Mutating a minibinder against 5-formyltetrahydrofolate cyclo-ligase

The target is 5-formyltetrahydrofolate cyclo-ligase from Rhodocyclales.

Target sequence: MSSAALDRRALREALIAERETQAPMLRLQLTHALLPPLGDLLDRLEPSVLGFCWPYRGEPDLREFLSLWRAQGRGRELALPVVHEQAASMAFHAWRPGVPMAPDRFGIPAPQGTAVLHPDVLIVPVNGFDARGYRIGYGGGFFDRTLAALQPKPVTVGVGFEIARLEDVRPEPHDVPLDWILTEDGVVVSPD

Starting binder sequence: MKRTFTATGENAEQFMVLFNQGEEEISFQFFDEEGEEFFVFAIRKDGEVTILVLENDKLYEVESWEYDEDEEILTLEVDEDEVLNEDDE

Predicted structure:
Amino acid sequence: MSSAALDRRALREALIAERETQAPMLRLQLTHALLPPLGDLLDRLEPSVLGFCWPYRGEPDLREFLSLWRAQGRGRELALPVVHEQAASMAFHAWRPGVPMAPDRFGIPAPQGTAVLHPDVLIVPVNGFDARGYRIGYGGGFFDRTLAALQPKPVTVGVGFEIARLEDVRPEPHDVPLDWILTEDGVVVSPD
Amino acid sequence: MKRTFTATGENAEQFMVLFNQGEEEISFQFFDEEGEEFFVFAIRKDGEVTILVLENDKLYEVESWEYDEDEEILTLEVDEDEVLNEDDE
């Protein structure tokens, strides 16, 4: 029983470490290959408030592209999660380039003094994923509790690189798959 | 009125690498000499290339550009009166 939990932790760290060792130019090319299918999906989903994450430990950096997406449409907002010390979940705060930022408790830049927003589409970086839409996150259940607290539930869009692909994540019975997953190969998981 | 953006450094070189490879969507962050942030985009659609600059929430189409390979400087000219994401009221 405890060996399965240790195996998952070890797998997560191995996947993140592999991503972190990608050559910077390769990561740049793979991230840019993600952008056309992401743009097509955003055109389809038409979010009003798009939640995403500041890149962490080699995740795809989408900030510039999403800033363009917001600027090209009316009524579009971007939001970043902020981890408050006392909360079991994250709240999403409005973000645009240039808003005041300060590190959260994990050292990740977070917007300061901006409005709390409710995302209708949420981009989720994945450390690992499978063809059924299940992911390996950072552990602790923080993201899953955040999703449960968001009502109505946002459409979820996983983003990651093909190096994160697994044959089977071996999800827990209560895990919920993401609606979409994109990689540099395009849409690799979609709802039916 | 014409306005010039000067994109320099490793990001300018990397932008040009992807641009010359024919990437469909390119996005890069830059800072000017005063430290003000701007972004440069290239979008290829239906055989056409559009280059855009976003600064201070204003989106501009680039009218002309040039790249100095020796200095690694990308120079972009826009009409600052033609903001794509503002109503003309």

Every structure and every effect on binding described here is a computational prediction, not a measurement.

Trial 1 gives the starting binder tyrosine in place of Gln21, serine in place of Ile26 and methionine in place of Asn85. Predicted binding is much weaker. Originally, Gln21 in the binder's helix hydrogen-bonds to target Gln29, Ile26 in strand 2 rests against target His32, and the loop residue Asn85 grazes target Ala71. The variant cannot be placed reliably, so its contacts are unknown, but serine may be too small and polar to cover the histidine ring.

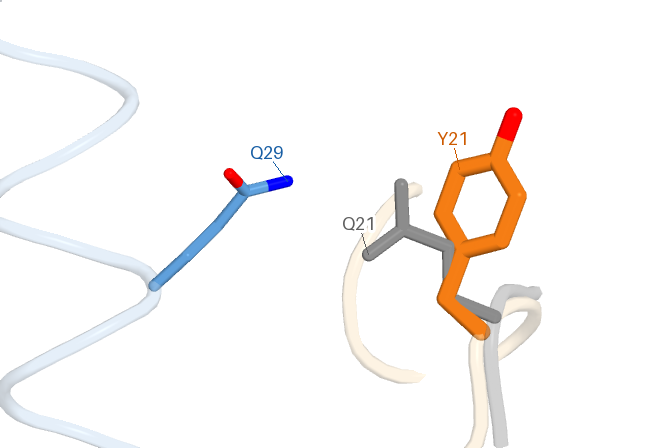
Tyrosine (orange) in place of Gln21 (gray) near target Gln29 (blue), with the variant overlaid on the earlier pose. In every panel, a dashed line is a polar contact in that particular model; some don't hold up in repeat predictions, and the text doesn't count them.

Trial 2 puts methionine in place of Phe39 and isoleucine in place of Leu54, and computed binding goes down sharply. Phe39 in strand 3 lies against target Glu64 and Pro97, while Leu54 in strand 4 meets target Ser67 and Ala71. Both replacements are hydrophobic, yet no dependable complex emerges, which suggests that shape matters at one or both sites.

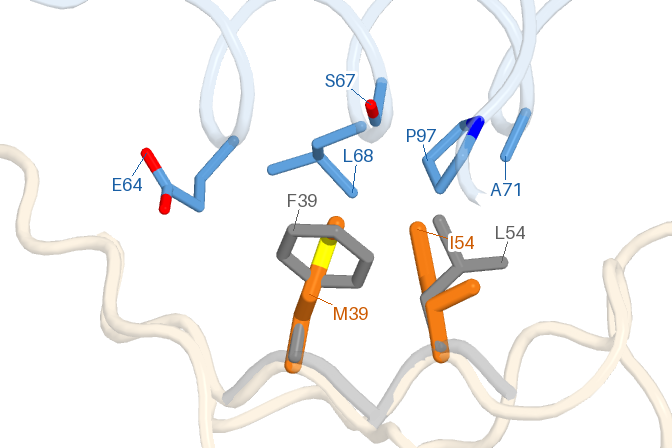
Methionine in place of Phe39 and isoleucine in place of Leu54, with target Glu64, Ser67, Leu68, Ala71 and Pro97.

With isoleucine in place of Leu18 and leucine in place of Glu37, trial 3 is far inferior by the score. Leu18 reaches from the helix to target Leu28 and His32, whereas Glu37 in strand 3 only brushes target Pro97 and Gly98. The variant's position is uncertain. Isoleucine branches close to the backbone and may fit the helix site poorly.

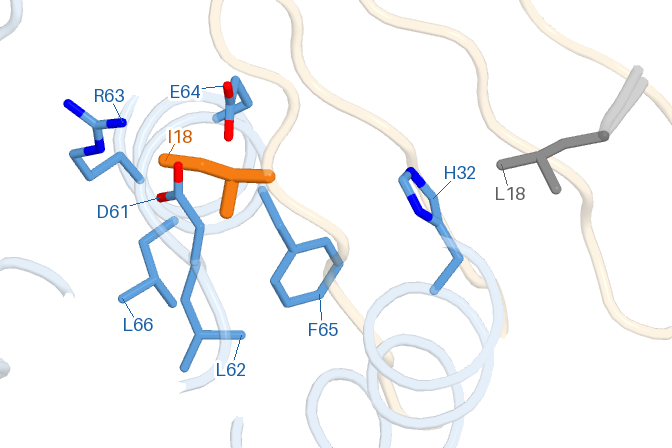
Isoleucine in place of Leu18, overlaid on the earlier pose, with target residues including His32, Glu64 and Phe65.

Trial 4 introduces glutamate in place of Gln21, proline in place of Ile26 and methionine in place of Phe28. The modelled interface deteriorates. Glu21 keeps the hydrogen bond to target Gln29, but Pro26 hardly reaches target His32. Where Phe28 in strand 2 lay against target Leu28 and His32, methionine only skims target Leu28 and Glu64. Elsewhere, binder Leu18 loses target His32, binder Glu25 loses target Leu35, and binder Gln14 shifts from target Leu28 to Met25. Looser packing around the histidine is a likely cause.

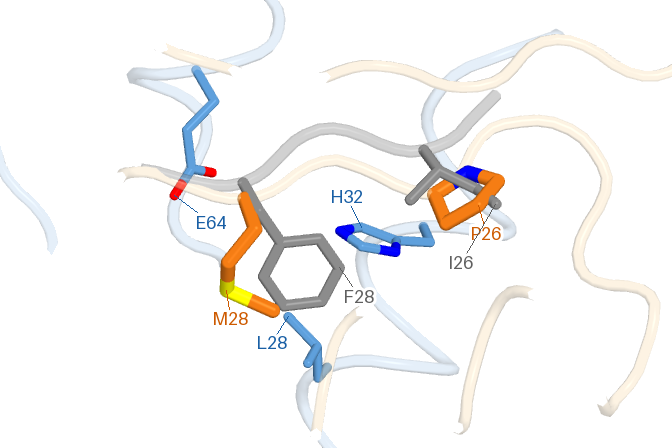
Methionine in place of Phe28 and proline in place of Ile26, with target Leu28, His32 and Glu64.

Trial 5 has histidine in place of Glu25, phenylalanine in place of Glu37 and tyrosine in place of Leu54. Predicted binding is far weaker. Glu25 in strand 2 normally sits against target Leu35 and Pro36. Three new rings may crowd the interface, but without a trustworthy model none can be singled out.

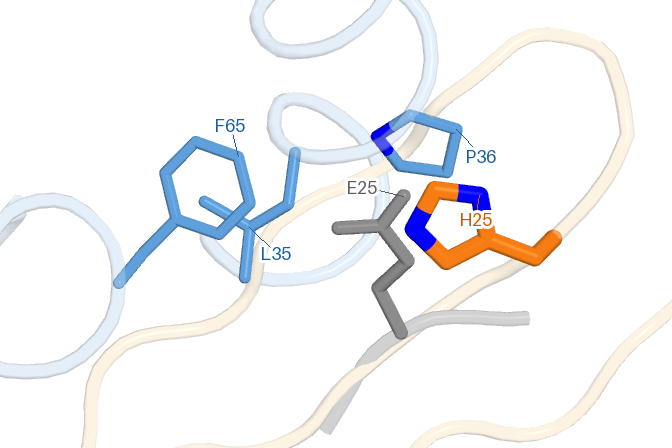
Histidine in place of Glu25, overlaid on the earlier pose, with target Leu35, Pro36 and Phe65.

In trial 6, with leucine in place of Phe28 and tryptophan in place of Phe41, the modelled interface deteriorates severely. The first mutation removes a ring beside target Leu28 and His32. The second enlarges a strand 3 ring that contacts target Glu64 and Leu68. A gap at one site or crowding at the other could explain why no clear binding mode remains.

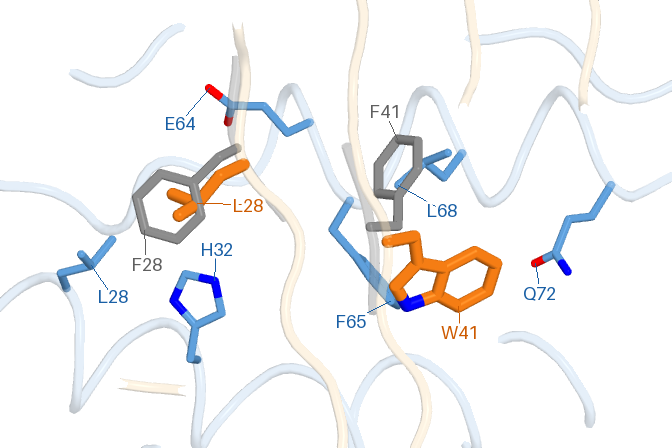
Tryptophan in place of Phe41 and leucine in place of Phe28, with target Leu28, His32, Glu64, Phe65, Leu68 and Gln72.

Trial 7 combines tyrosine in place of Leu18, serine in place of Phe41 and glutamate in place of Leu84. Computed binding goes down steeply. Leu84 lies in a loop without lasting target contact, so added bulk near target His32 or lost packing at target Leu68 is easier to suspect, although the variant's placement is too doubtful to tell.

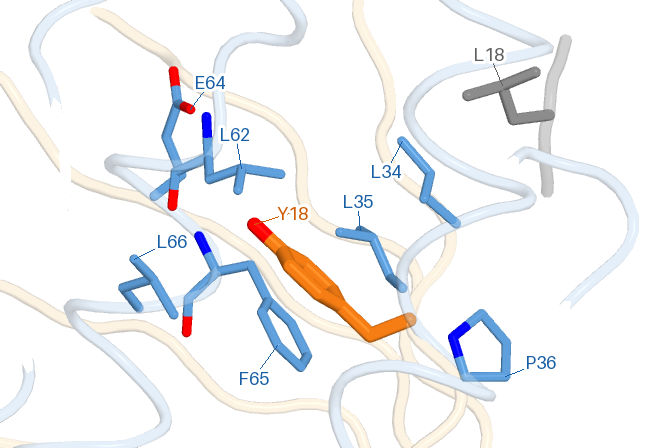
Tyrosine in place of Leu18, overlaid on the earlier pose, with target residues including Leu35, Pro36, Glu64 and Phe65.

Trial 8, still made from the starting binder, puts asparagine in place of Gln14 and methionine in place of Gln21. Predicted binding is stronger. Both positions are in the helix. Gln14 touched target Leu28, and the shorter asparagine meets target Met25 as well. Met21 trades the hydrogen bond to target Gln29 for packing against that residue. The helix may fit this partly hydrophobic surface more closely, though neither mutation is tested alone. Both are carried forward into the best design so far.

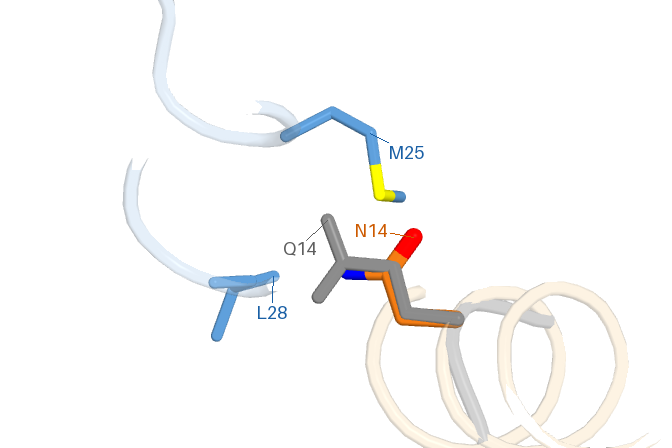
Asparagine in place of Gln14, with target Met25 and Leu28.

Trial 9 changes the binder's strand 2, with glutamine in place of Ser27 and asparagine in place of Gln29. It is far inferior by the score to the best design so far. Ser27 makes a backbone hydrogen bond with target His32, and both original residues contact target Glu64. The variant has no reliable placement, perhaps because so close an approach leaves little room for glutamine at position 27.

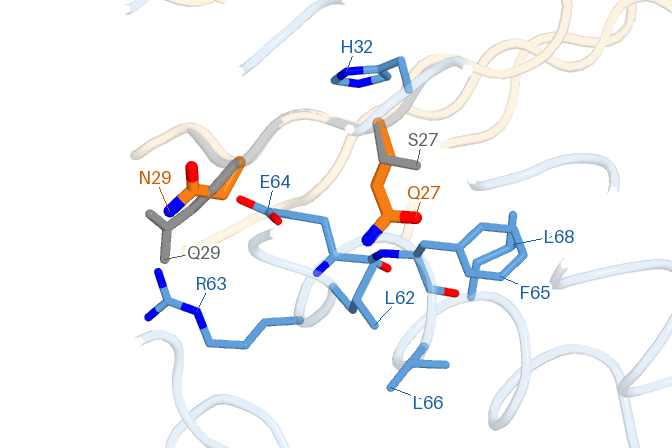
Glutamine in place of Ser27 and asparagine in place of binder Gln29, overlaid on the earlier pose, with target residues including His32, Glu64 and Phe65.

Trial 10 brings aspartate in place of Ser27, lysine in place of Glu37 and tryptophan in place of Phe41. The modelled interface deteriorates greatly, and the new contacts cannot be assigned. Aspartate would put a negative charge beside target Glu64, inviting repulsion. Tryptophan at position 41 again accompanies a large loss, but again alongside other mutations.

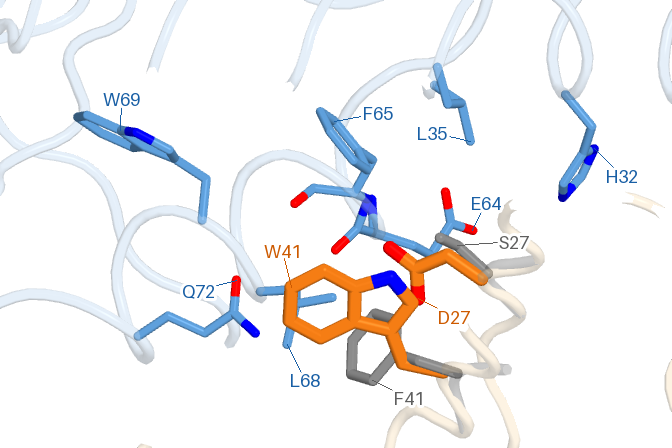
Aspartate in place of Ser27 and tryptophan in place of Phe41, overlaid on the earlier pose, with target residues including His32, Glu64, Phe65 and Leu68.

With histidine in place of Phe39 and glutamate in place of Asp57, predicted binding in trial 11 is much weaker. Asp57, in a loop, forms salt bridges with target Arg70 and Arg96. Glutamate keeps the charge but holds it farther out, while histidine offers target Pro97 a smaller, more polar ring. Either could contribute to the lack of a well-defined complex.

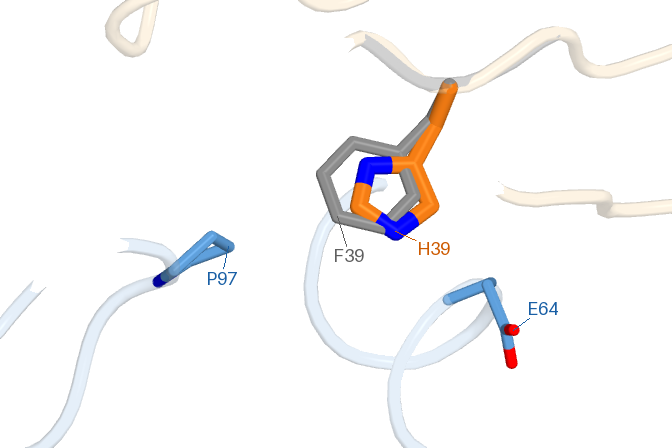
Histidine in place of Phe39, overlaid on the earlier pose, with target Glu64 and Pro97.

Trial 12 puts methionine in place of Phe28 and proline in place of binder Gln29. Computed binding goes down markedly, and the binder's position becomes uncertain. The ring against target Leu28 and His32 is gone, and proline, which lacks a backbone amide hydrogen, may distort the strand beside target Glu64.

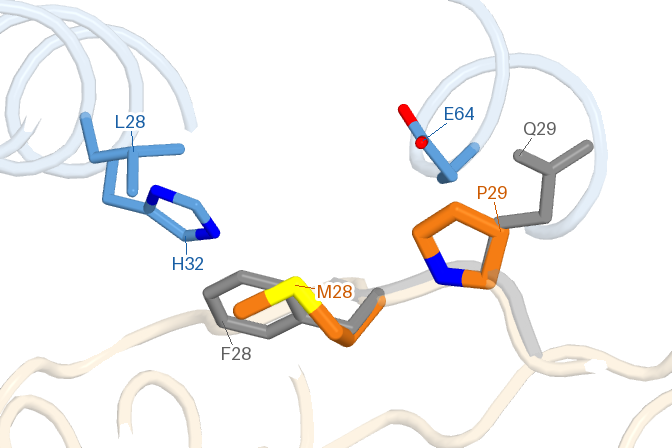
Methionine in place of Phe28 and proline in place of binder Gln29, overlaid on the earlier pose, with target Leu28, His32 and Glu64.

Trial 13 has isoleucine in place of Leu18, aspartate in place of Glu25 and leucine in place of Ile43. The result is far inferior by the score. Residue 18 leaves target His32 for target Met25 and Gln29, while Asp25 keeps target Leu35 and Pro36. In strand 3, Leu43 firms up a marginal contact with target Leu68, and Phe39 gains target Ser67. However, binder Asn14 loses target Leu28 and binder Ser27 loses target Glu64. The contacts lost may matter more than those gained.

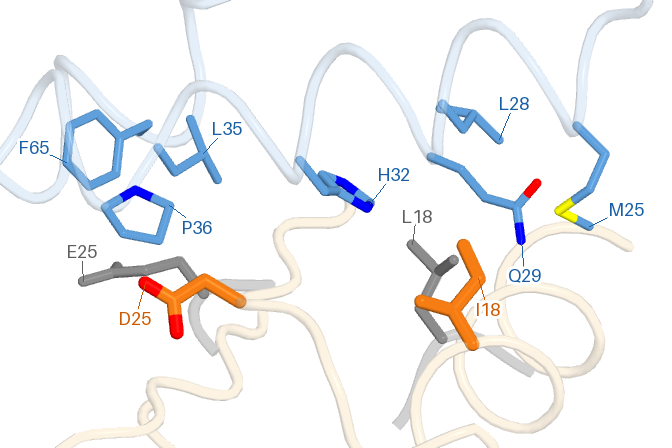
Isoleucine in place of Leu18 and aspartate in place of Glu25, with target Met25, Leu28, Gln29, His32, Leu35, Pro36 and Phe65.

Trial 14 introduces isoleucine in place of Glu25, proline in place of Glu33 and histidine in place of Phe41. The modelled interface improves. Ile25 retains target Leu35 and Pro36 and adds target Phe65, a nonpolar patch that plausibly suits it better than a charged residue. His41 keeps target Leu68 but gives up target Glu64, and loop position 33 has no persistent contact before or after. Binder Glu24 also gains target Pro36, and binder Ser27 gains target Phe65. The credit cannot be divided, and all three mutations are kept.

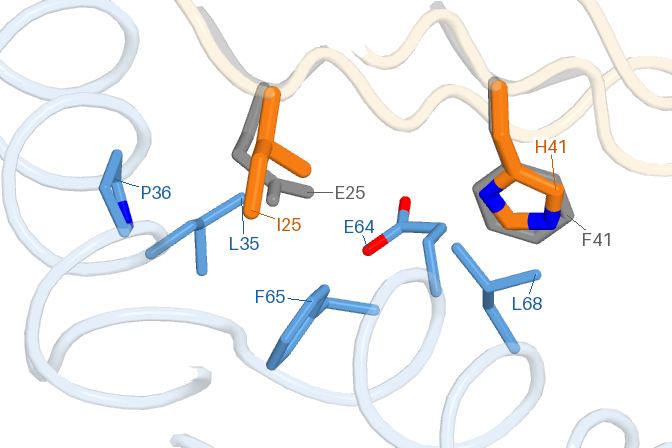
Isoleucine in place of Glu25 and histidine in place of Phe41, with target Leu35, Pro36, Glu64, Phe65 and Leu68.

In trial 15, valine in place of Glu24 and leucine in place of binder Gln29 leave predicted binding essentially unchanged. Loop residue 24 still meets target Pro36, and residue 29 still meets target Glu64. Making these contacts more hydrophobic brings no evident net benefit, and neither mutation is kept.

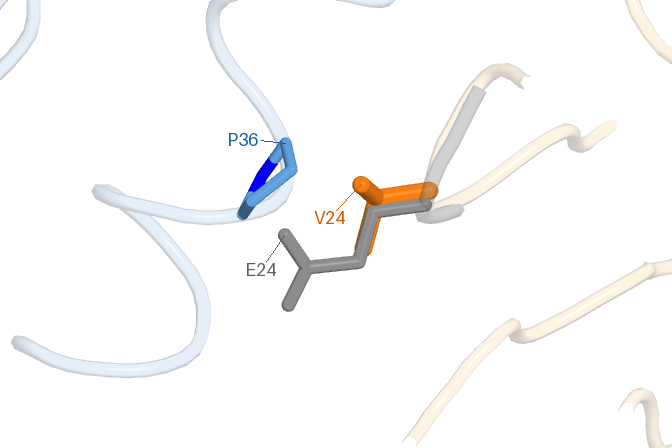
Valine in place of Glu24, with target Pro36.

Trial 16 puts valine in place of Glu37 and threonine in place of Phe39, and computed binding goes down sharply. Both new residues generally suit strands, yet no credible complex results. Because Glu37 is peripheral, the likelier cause is removal of the ring against target Glu64 and Pro97.

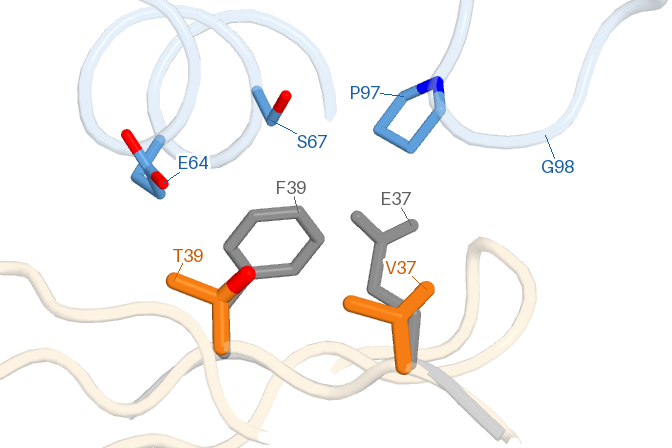
Threonine in place of Phe39 and valine in place of Glu37, with target Glu64, Ser67, Pro97 and Gly98.

With lysine in place of Arg3 and isoleucine in place of Glu23, trial 17 is superior by the score to the best design so far. Position 3 in strand 1 makes no sustained target contact with either residue. Glu23, in a loop, grazed target His32 and Ala33, and isoleucine grazes only the histidine. These contacts do not explain the gain. Both mutations are kept.

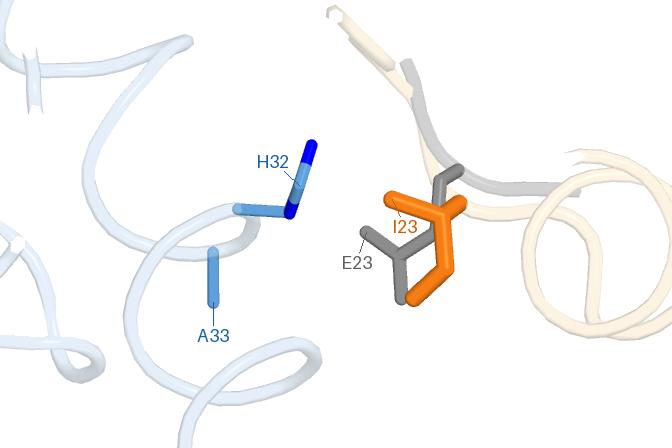
Isoleucine in place of Glu23, with target His32 and Ala33.

The best design overall is that of trial 17, which carries Lys3, Asn14, Met21, Ile23, Ile25, Pro33 and His41. Its predicted binding is much stronger than the starting binder's, and its interface is modelled with confidence.

Final binder sequence: MKKTFTATGENAENFMVLFNMGIEIISFQFFDPEGEEFFVHAIRKDGEVTILVLENDKLYEVESWEYDEDEEILTLEVDEDEVLNEDDE

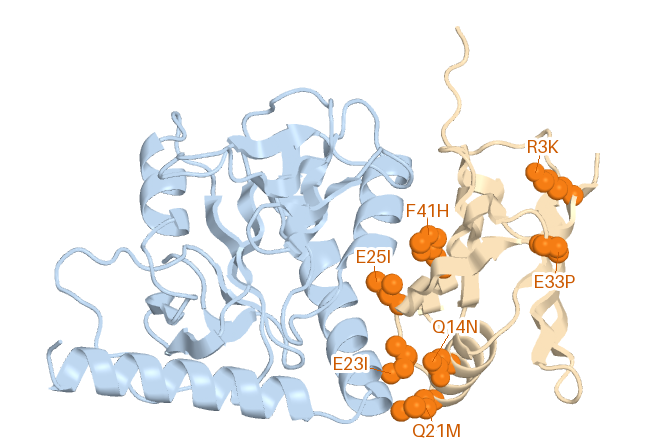
The final complex, with the target pale blue, the binder pale orange and side chains that differ from the start as orange spheres.

The predictions favor a binder that surrounds target His32 with the nonpolar side chains of Leu18, Ile26 and Phe28, with a small Ser27 making the backbone hydrogen bond. Along the helix, they favor Asn14, Val17 and Met21 against the surface formed by target Met25, Leu28 and Gln29. The preferred design also offers hydrophobic Ile25 to target Leu35, Pro36 and Phe65, aromatic Phe39 to target Glu64 and Pro97, and His41, Leu54 and Leu59 to the target helix bearing Ser67, Leu68 and Ala71. Its acidic loop residues meet arginines, Asp57 pairing with target Arg70 and Arg96, and Asp87 with target Arg74.

Because the mutations come in groups, the lessons for single positions remain inferences. The predictions disfavor variants that replace Leu18, Phe28, Phe39 or Leu54, even with similar residues, as well as those that enlarge Ser27, put proline in strand 2, or have tryptophan or serine at position 41. They favor preserving the fit of these residues while extending the packing around them.